# Designing a minibinder against FliS

The target was the flagellar secretion chaperone FliS from Erwiniaceae.

Target sequence: MYDNDTHGSYDYQSADLERQVATATPHQLVLIMFNGLMDELIRAKSHIQAKRYAQKAQSINRCIDILNALSSALNYEQGGELAKTLASLYDYCVRCLYEASHQLSVDKVSEVERLLGEIEAGWREMAQ

Starting binder sequence: SKEWPFRQFAFLKSFVEEKPEELDDELKEAIQSWLDIILEKAKEQGIDPEKLERRKNEVSKLLQ

Predicted complex (target, then binder):
Amino acid sequence: MYDNDTHGSYDYQSADLERQVATATPHQLVLIMFNGLMDELIRAKSHIQAKRYAQKAQSINRCIDILNALSSALNYEQGGELAKTLASLYDYCVRCLYEASHQLSVDKVSEVERLLGEIEAGWREMAQ
Amino acid sequence: SKEWPFRQFAFLKSFVEEKPEELDDELKEAIQSWLDIILEKAKEQGIDPEKLERRKNEVSKLLQ
């Protein structure tokens, strides 16, 4: 029955996420990416506090990858001024995350987290 | 909630006030465009247009 299907929880979470992405509307995909981004920002702060610098770098790099994906996904979906606006805001966040990673600054990561949280909140209201 | 655009404007006002050195022209344009988008959507939702305009303009003035 279970030959290679009993992967660890890490692999299970990846497979579940792949199914969610495969069936997601463009709008749902953006929301999935925001959730992942917020989770990685929280992890990055925890890693800085615990001085787990290799894991901090991994979490920050994942945040940056997600921000780039968000920029591309919104450009496909909506185009025009909204997409350009969000891309510029995401680019600012990427620059801030590089600085936060270099400075080992929880406060700088928190600033990015707050800005992205407000962008997500506004985007959710626009979709309703 | 009818409070969402005012929360956005208040956050952006504080953000702009606290980080004047980090606001290059591209970021200022992005923030201004975001303010305009919030305003337009909130008006479509029937939220108080005079209050919306006033709060948005408080932030826009800081971007000048």

All structures and binding outcomes described here came from a structure prediction model, and none was measured.

## The helices facing target M126, T85 and E118

The first mutant carried I38→V in binder helix 2, where isoleucine only grazed target M126. The result was a predicted gain. Valine made the same marginal contact, so the contacts did not explain the improvement. This mutant became the template, meaning the best design so far and the one on which each new change was made.

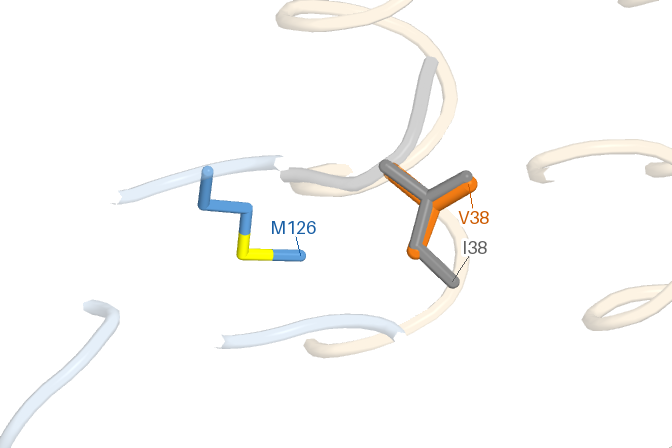
I38→V beside target M126, with the old side chain in gray, the new one in orange and target residues in blue. The close-ups each come from a single predicted structure, whose polar contacts are dashed; the description keeps to bonds found in a majority of the models.

In helix 1, W4→Q replaced a tryptophan that lay against target G122, E125 and M126. This was predicted to weaken binding greatly, and the template kept W4. The mutant could not be placed reliably on the target. Glycine leaves a helix backbone exposed, and a broad indole ring probably covered the surface around target G122 better than a flexible amide could.

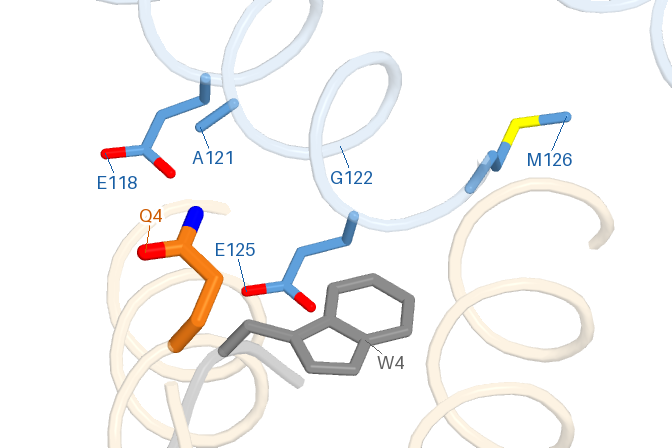
W4→Q with target E118, A121, G122, E125 and M126.

S33→H changed a helix 2 serine that touched target T85 and hydrogen-bonded to it. A large predicted loss followed, so serine stayed. Histidine rested against target E81 and T85 without the hydrogen bond. Elsewhere, binder D24 lost its salt bridge to target R95, and binder W4 left target M126, suggesting that the bulkier residue had shifted the binder.

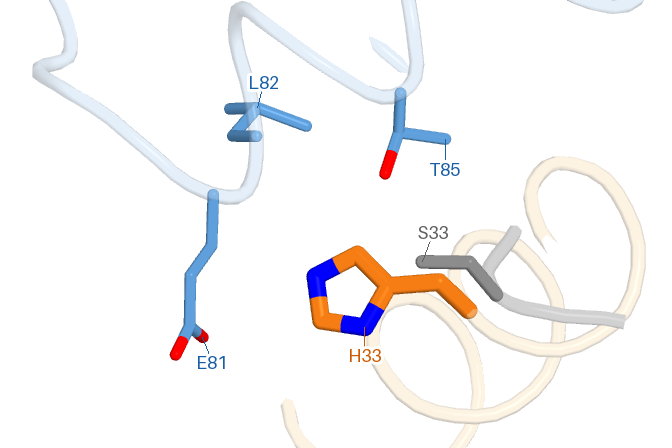
S33→H with target E81, L82 and T85.

Binder Q8, in helix 1, hydrogen-bonded to both the backbone and the side chain of target E118. The change Q8→R was expected to reduce affinity sharply and was dropped. No dependable binding geometry emerged. Arginine can pair with glutamate, but its charge apparently could not replace the fit of the shorter amide.

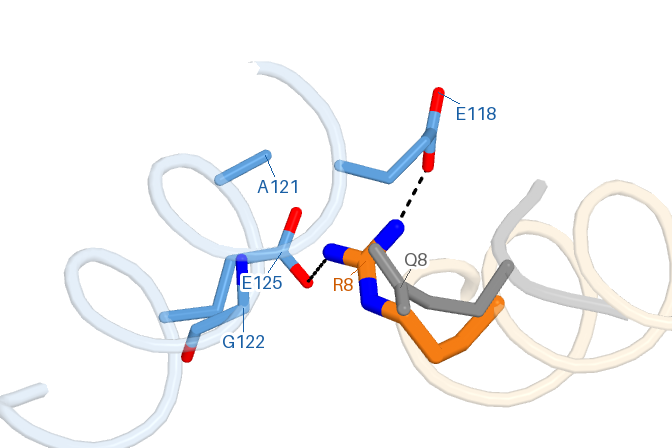
Q8→R with target E118, A121, G122 and E125.

W4→F put a smaller aromatic ring where tryptophan had covered target G122, E125 and M126. This mutant was a much poorer predicted binder and was set aside. Phenylalanine met target A121, G122 and E125 but missed M126, and binder S33 lost its hydrogen bond to target T85. Aromatic character alone seemed insufficient without the reach of the indole.

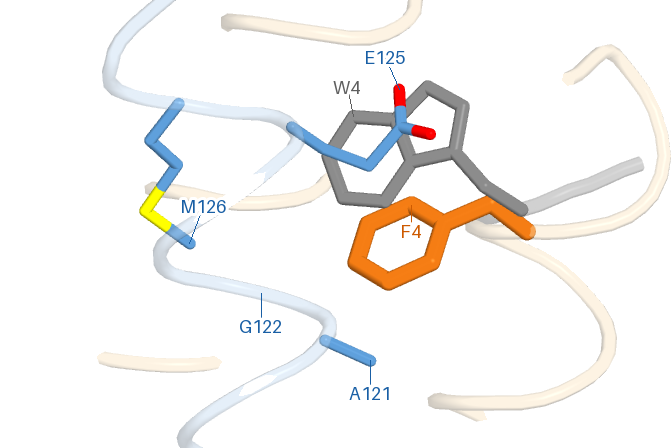
W4→F with target A121, G122, E125 and M126.

The same tryptophan, spanning target G122, E125 and M126, gave way to a short, branched residue in W4→T. The predicted loss was large, and the template stood. Threonine touched only target E125, while binder W34 and S33 lost, respectively, packing and a hydrogen bond at target T85. New polar links, from binder S1 to target E125 and from binder R7 to target E118, apparently could not make up for the missing ring.

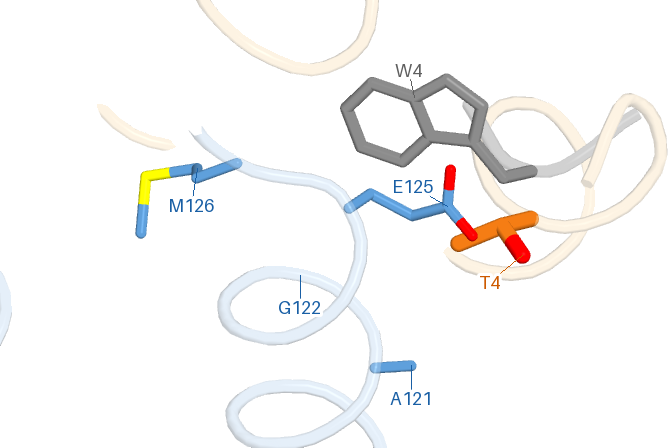
W4→T with target A121, G122, E125 and M126.

## The surface along target L82, L89 and Y92

A30→H enlarged a helix 2 alanine that sat against target L89. The change was predicted to weaken binding substantially and was not kept. Histidine contacted target S88 as well as L89, but binder D24 lost its salt bridge to target R95 and binder S33 its hydrogen bond to target T85. A small residue here probably let the helices lie close enough for those interactions.

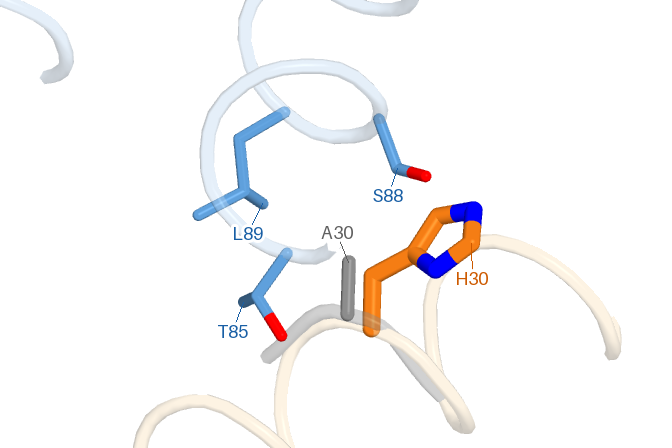
A30→H with target T85, S88 and L89.

F15→D exchanged a helix 1 phenylalanine, which leaned on target Y92, for a short acid. It brought a large predicted loss and was discarded. The binder's placement became uncertain. Likely causes were the removal of ring packing and the arrival of a negative charge near target L115 and E111.

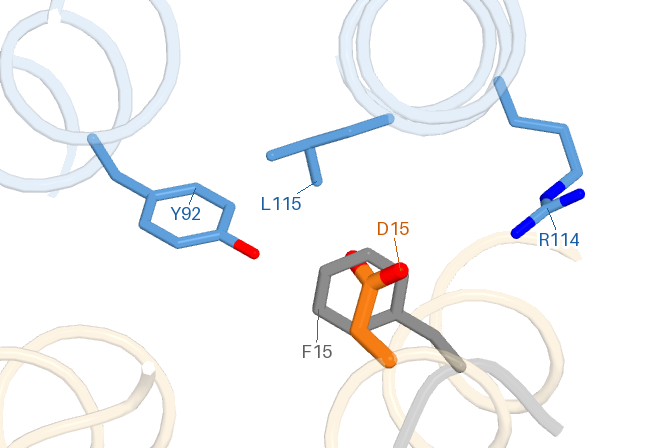
F15→D with target Y92, R114 and L115.

Binder I37, in helix 2, contacted target E81, L82 and M126. With I37→R, predicted binding was essentially unchanged, and the template retained isoleucine. Arginine still lay against target L82 and M126, probably because its hydrocarbon stem could stand in for a nonpolar side chain. Binder R7 gained a salt bridge to target E118, while binder W4 lost contact with target M126.

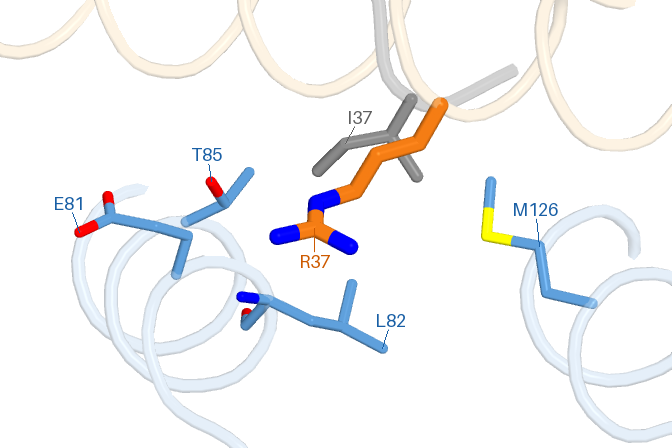
I37→R with target E81, L82, T85 and M126.

## The patch around target G122

Q8→M swapped the amide that hydrogen-bonded to target E118 for a nonpolar side chain of similar length. The mutant was a far poorer predicted binder, so Q8 remained. Methionine only brushed target E118 and G122, and the hydrogen bonds were gone. Together with the arginine mutant, this suggested that the position needed both the size and the polarity of glutamine.

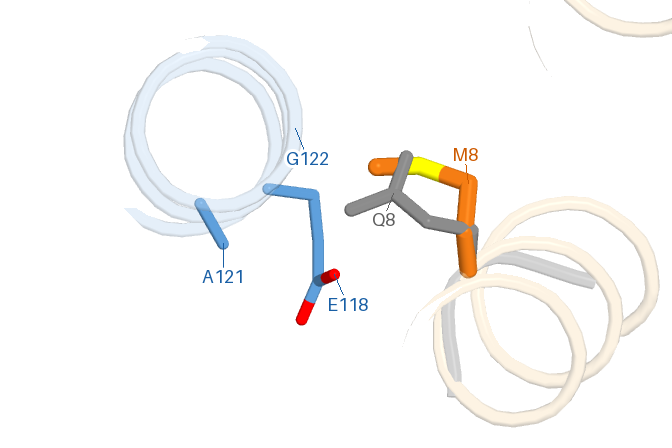
Q8→M with target E118, A121 and G122.

W4→Y placed a phenol where the indole had met target G122, E125 and M126. It was expected to reduce affinity severely and was not adopted. The model found no convincing arrangement of the complex. Tyrosine is aromatic and can donate a hydrogen bond, as tryptophan can, so the breadth of the fused rings was the likeliest feature missing from all of these replacements.

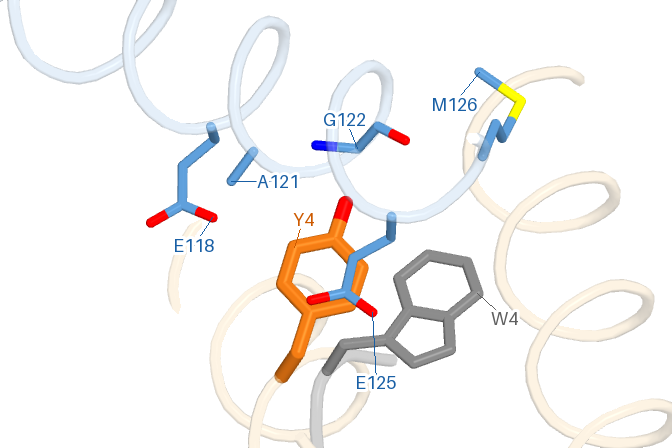
W4→Y with target E118, A121, G122, E125 and M126.

In helix 2, W34→M replaced a tryptophan lodged between two target helices, with L82, T85, L86 and L89 on one side and I119, G122 and M126 on the other. This was a predicted loss, and W34 was retained. Methionine reached only target T85, L86 and M126, and binder Q8 lost its hydrogen bond to the side chain of target E118. The flexible thioether seemed to fill just part of the groove.

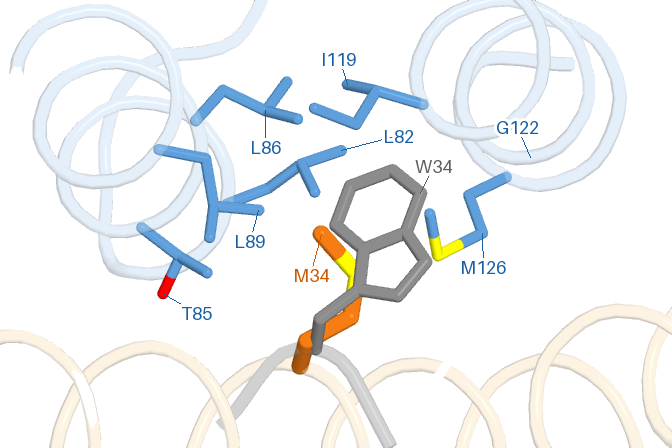
W34→M with target L82, T85, L86, L89, I119, G122 and M126.

## The binder loop and its flanking helices

K19→F changed a loop lysine that formed a salt bridge with target E111 and hydrogen-bonded to target Y92, while sitting near the like charge of target K108. Binding was predicted to weaken greatly, and lysine stayed. Phenylalanine merely rested on target E111. Losing the polar interactions probably outweighed both the relief of repulsion and a new salt bridge from binder E18 to target R114.

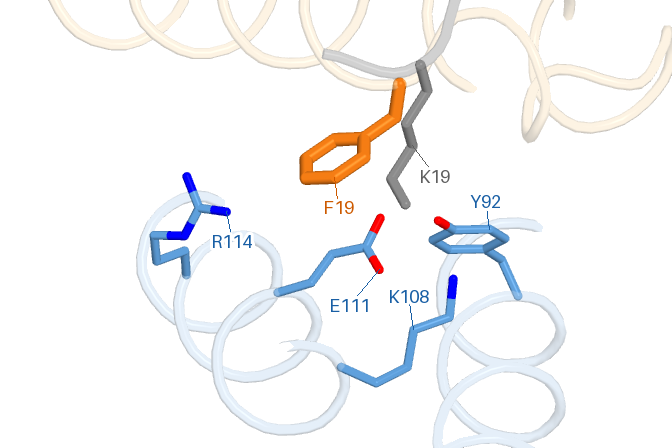
K19→F with target Y92, K108, E111 and R114.

W34→L put a branched aliphatic residue in place of the tryptophan that bridged the groove from target L82 and L89 to I119 and M126. The predicted loss was large, leaving the template as it was. The modelled complex was too uncertain for its contacts to be read. Leucine is shorter and less adaptable than methionine and may have spanned the groove even less well.

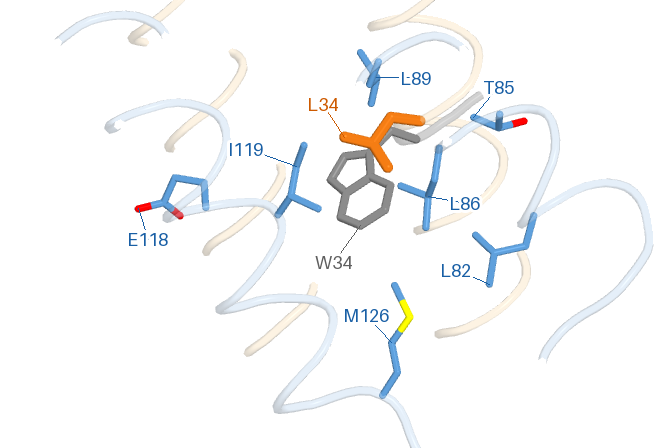
W34→L with target L82, T85, L86, L89, E118, I119 and M126.

S33→Q lengthened the polar residue that hydrogen-bonded to target T85. This mutant was a poorer predicted binder and was not carried forward. Glutamine touched target E81 and T85 but directed its hydrogen bond to E81, and binder W4 slipped off target M126. As with histidine, a larger side chain seemed unable to reproduce serine's close bond to target T85.

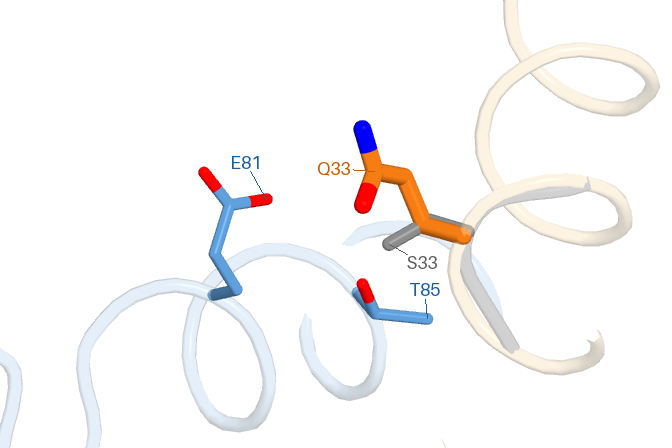
S33→Q with target E81 and T85.

Binder F11, in helix 1, lay across target R114, L115 and E118. F11→L was expected to reduce affinity markedly, so the ring was kept. Leucine retained only the contact with target E118, although binder E18 gained a salt bridge to target R114. The flat ring was probably needed to cover target L115 together with the hydrocarbon stems of its charged neighbours.

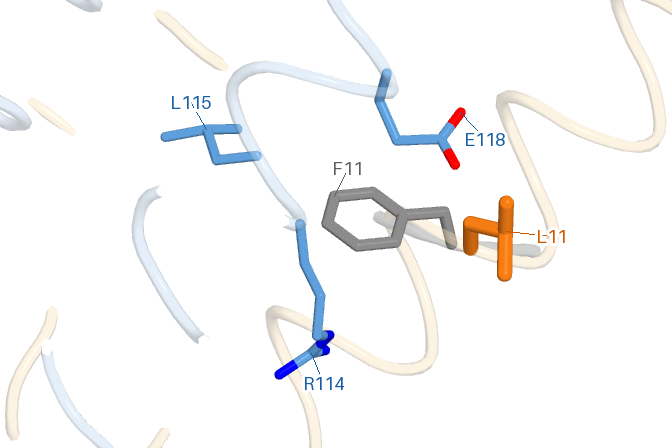
F11→L with target R114, L115 and E118.

I37→Y introduced a ring where isoleucine had touched target E81, L82 and M126. The change gave a large predicted loss and was dropped. Tyrosine stayed against target L82 and M126 and added a hydrogen bond to target Q78, but binder S33 lost its bond to target T85. Since flexible arginine had been tolerated, rigid bulk may have disturbed the seating of helix 2.

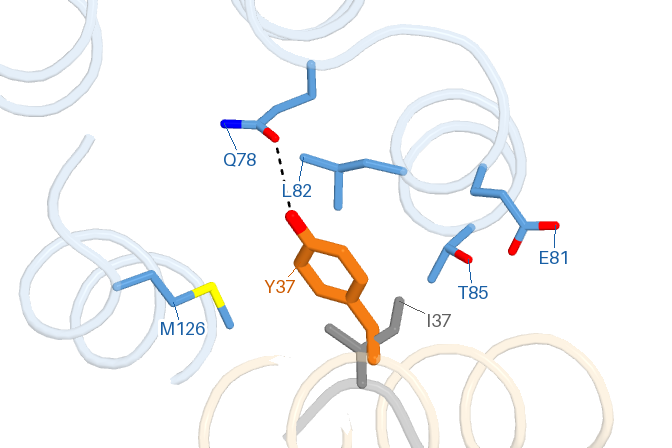
I37→Y with target Q78, E81, L82, T85 and M126.

I37→P replaced that same isoleucine, in contact with target E81, L82 and M126, with proline. The mutant was a much poorer predicted binder, and I37 again remained. Proline made only glancing contact with target M126, and the distant salt bridge from binder D24 to target R95 disappeared. Lacking a backbone amide hydrogen, proline probably distorted the helix as well as giving up packing.

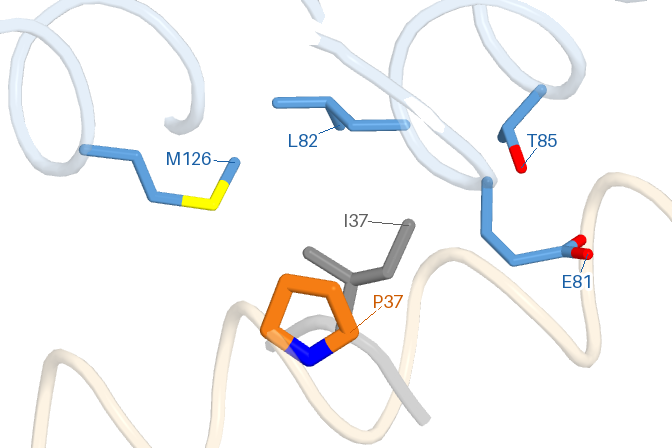
I37→P with target E81, L82, T85 and M126.

F15→Y added a hydroxyl to the helix 1 ring that rested on target Y92. This was predicted to strengthen binding, and the mutant became the template. Tyrosine hydrogen-bonded to target Y92 and E111 and lay against target E111 and L115. Unlike aspartate, it offered polarity at the tip of a retained ring, which likely suited this partly polar, partly hydrophobic site.

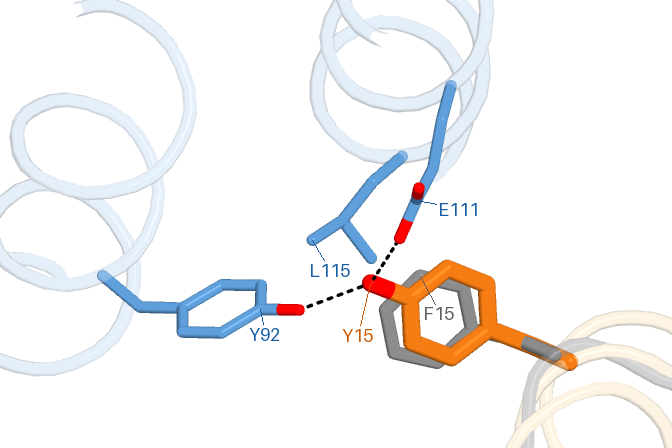
F15→Y with target Y92, E111 and L115.

## The interface as a whole

The best design combined I38→V and F15→Y and was a far better predicted binder than the starting sequence.

Final binder sequence: SKEWPFRQFAFLKSYVEEKPEELDDELKEAIQSWLDIVLEKAKEQGIDPEKLERRKNEVSKLLQ

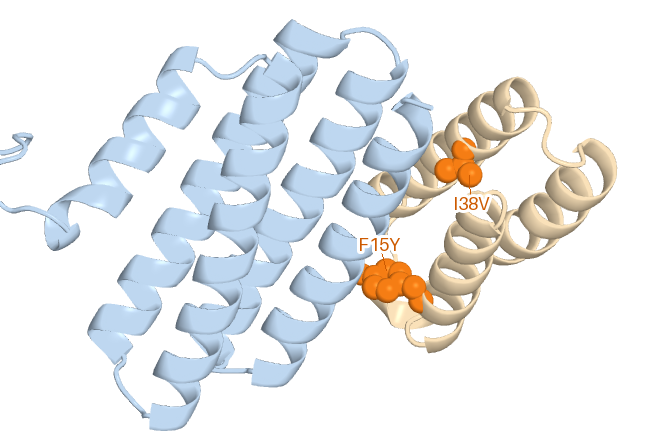
The final complex, with the target in pale blue, the binder in pale orange and the side chains changed by I38→V and F15→Y as orange spheres.

The predictions favored an interface built on large aromatic side chains. Binder W34 filled the groove between the target helices, W4 covered target G122, E125 and M126, and F11 spanned target R114, L115 and E118. Every smaller replacement tried at these positions was a predicted loss. At binder position 15, they favored tyrosine, whose ring packed against the target while its hydroxyl could bond to target Y92 and E111.

Around this core, the predictions favored closely fitted polar residues: binder Q8 at the backbone of target E118, binder S33 at target T85 and binder K19 opposite target E111. They also favored a small residue at binder position 30, valine over isoleucine at 38, and isoleucine or flexible arginine at 37. They argued against added bulk at 30 and 33, tyrosine or proline at 37, aspartate at 15, arginine at 8 and nonpolar replacements at 8 and 19. A new hydrogen bond or salt bridge generally brought no predicted gain when established contacts were lost along with it.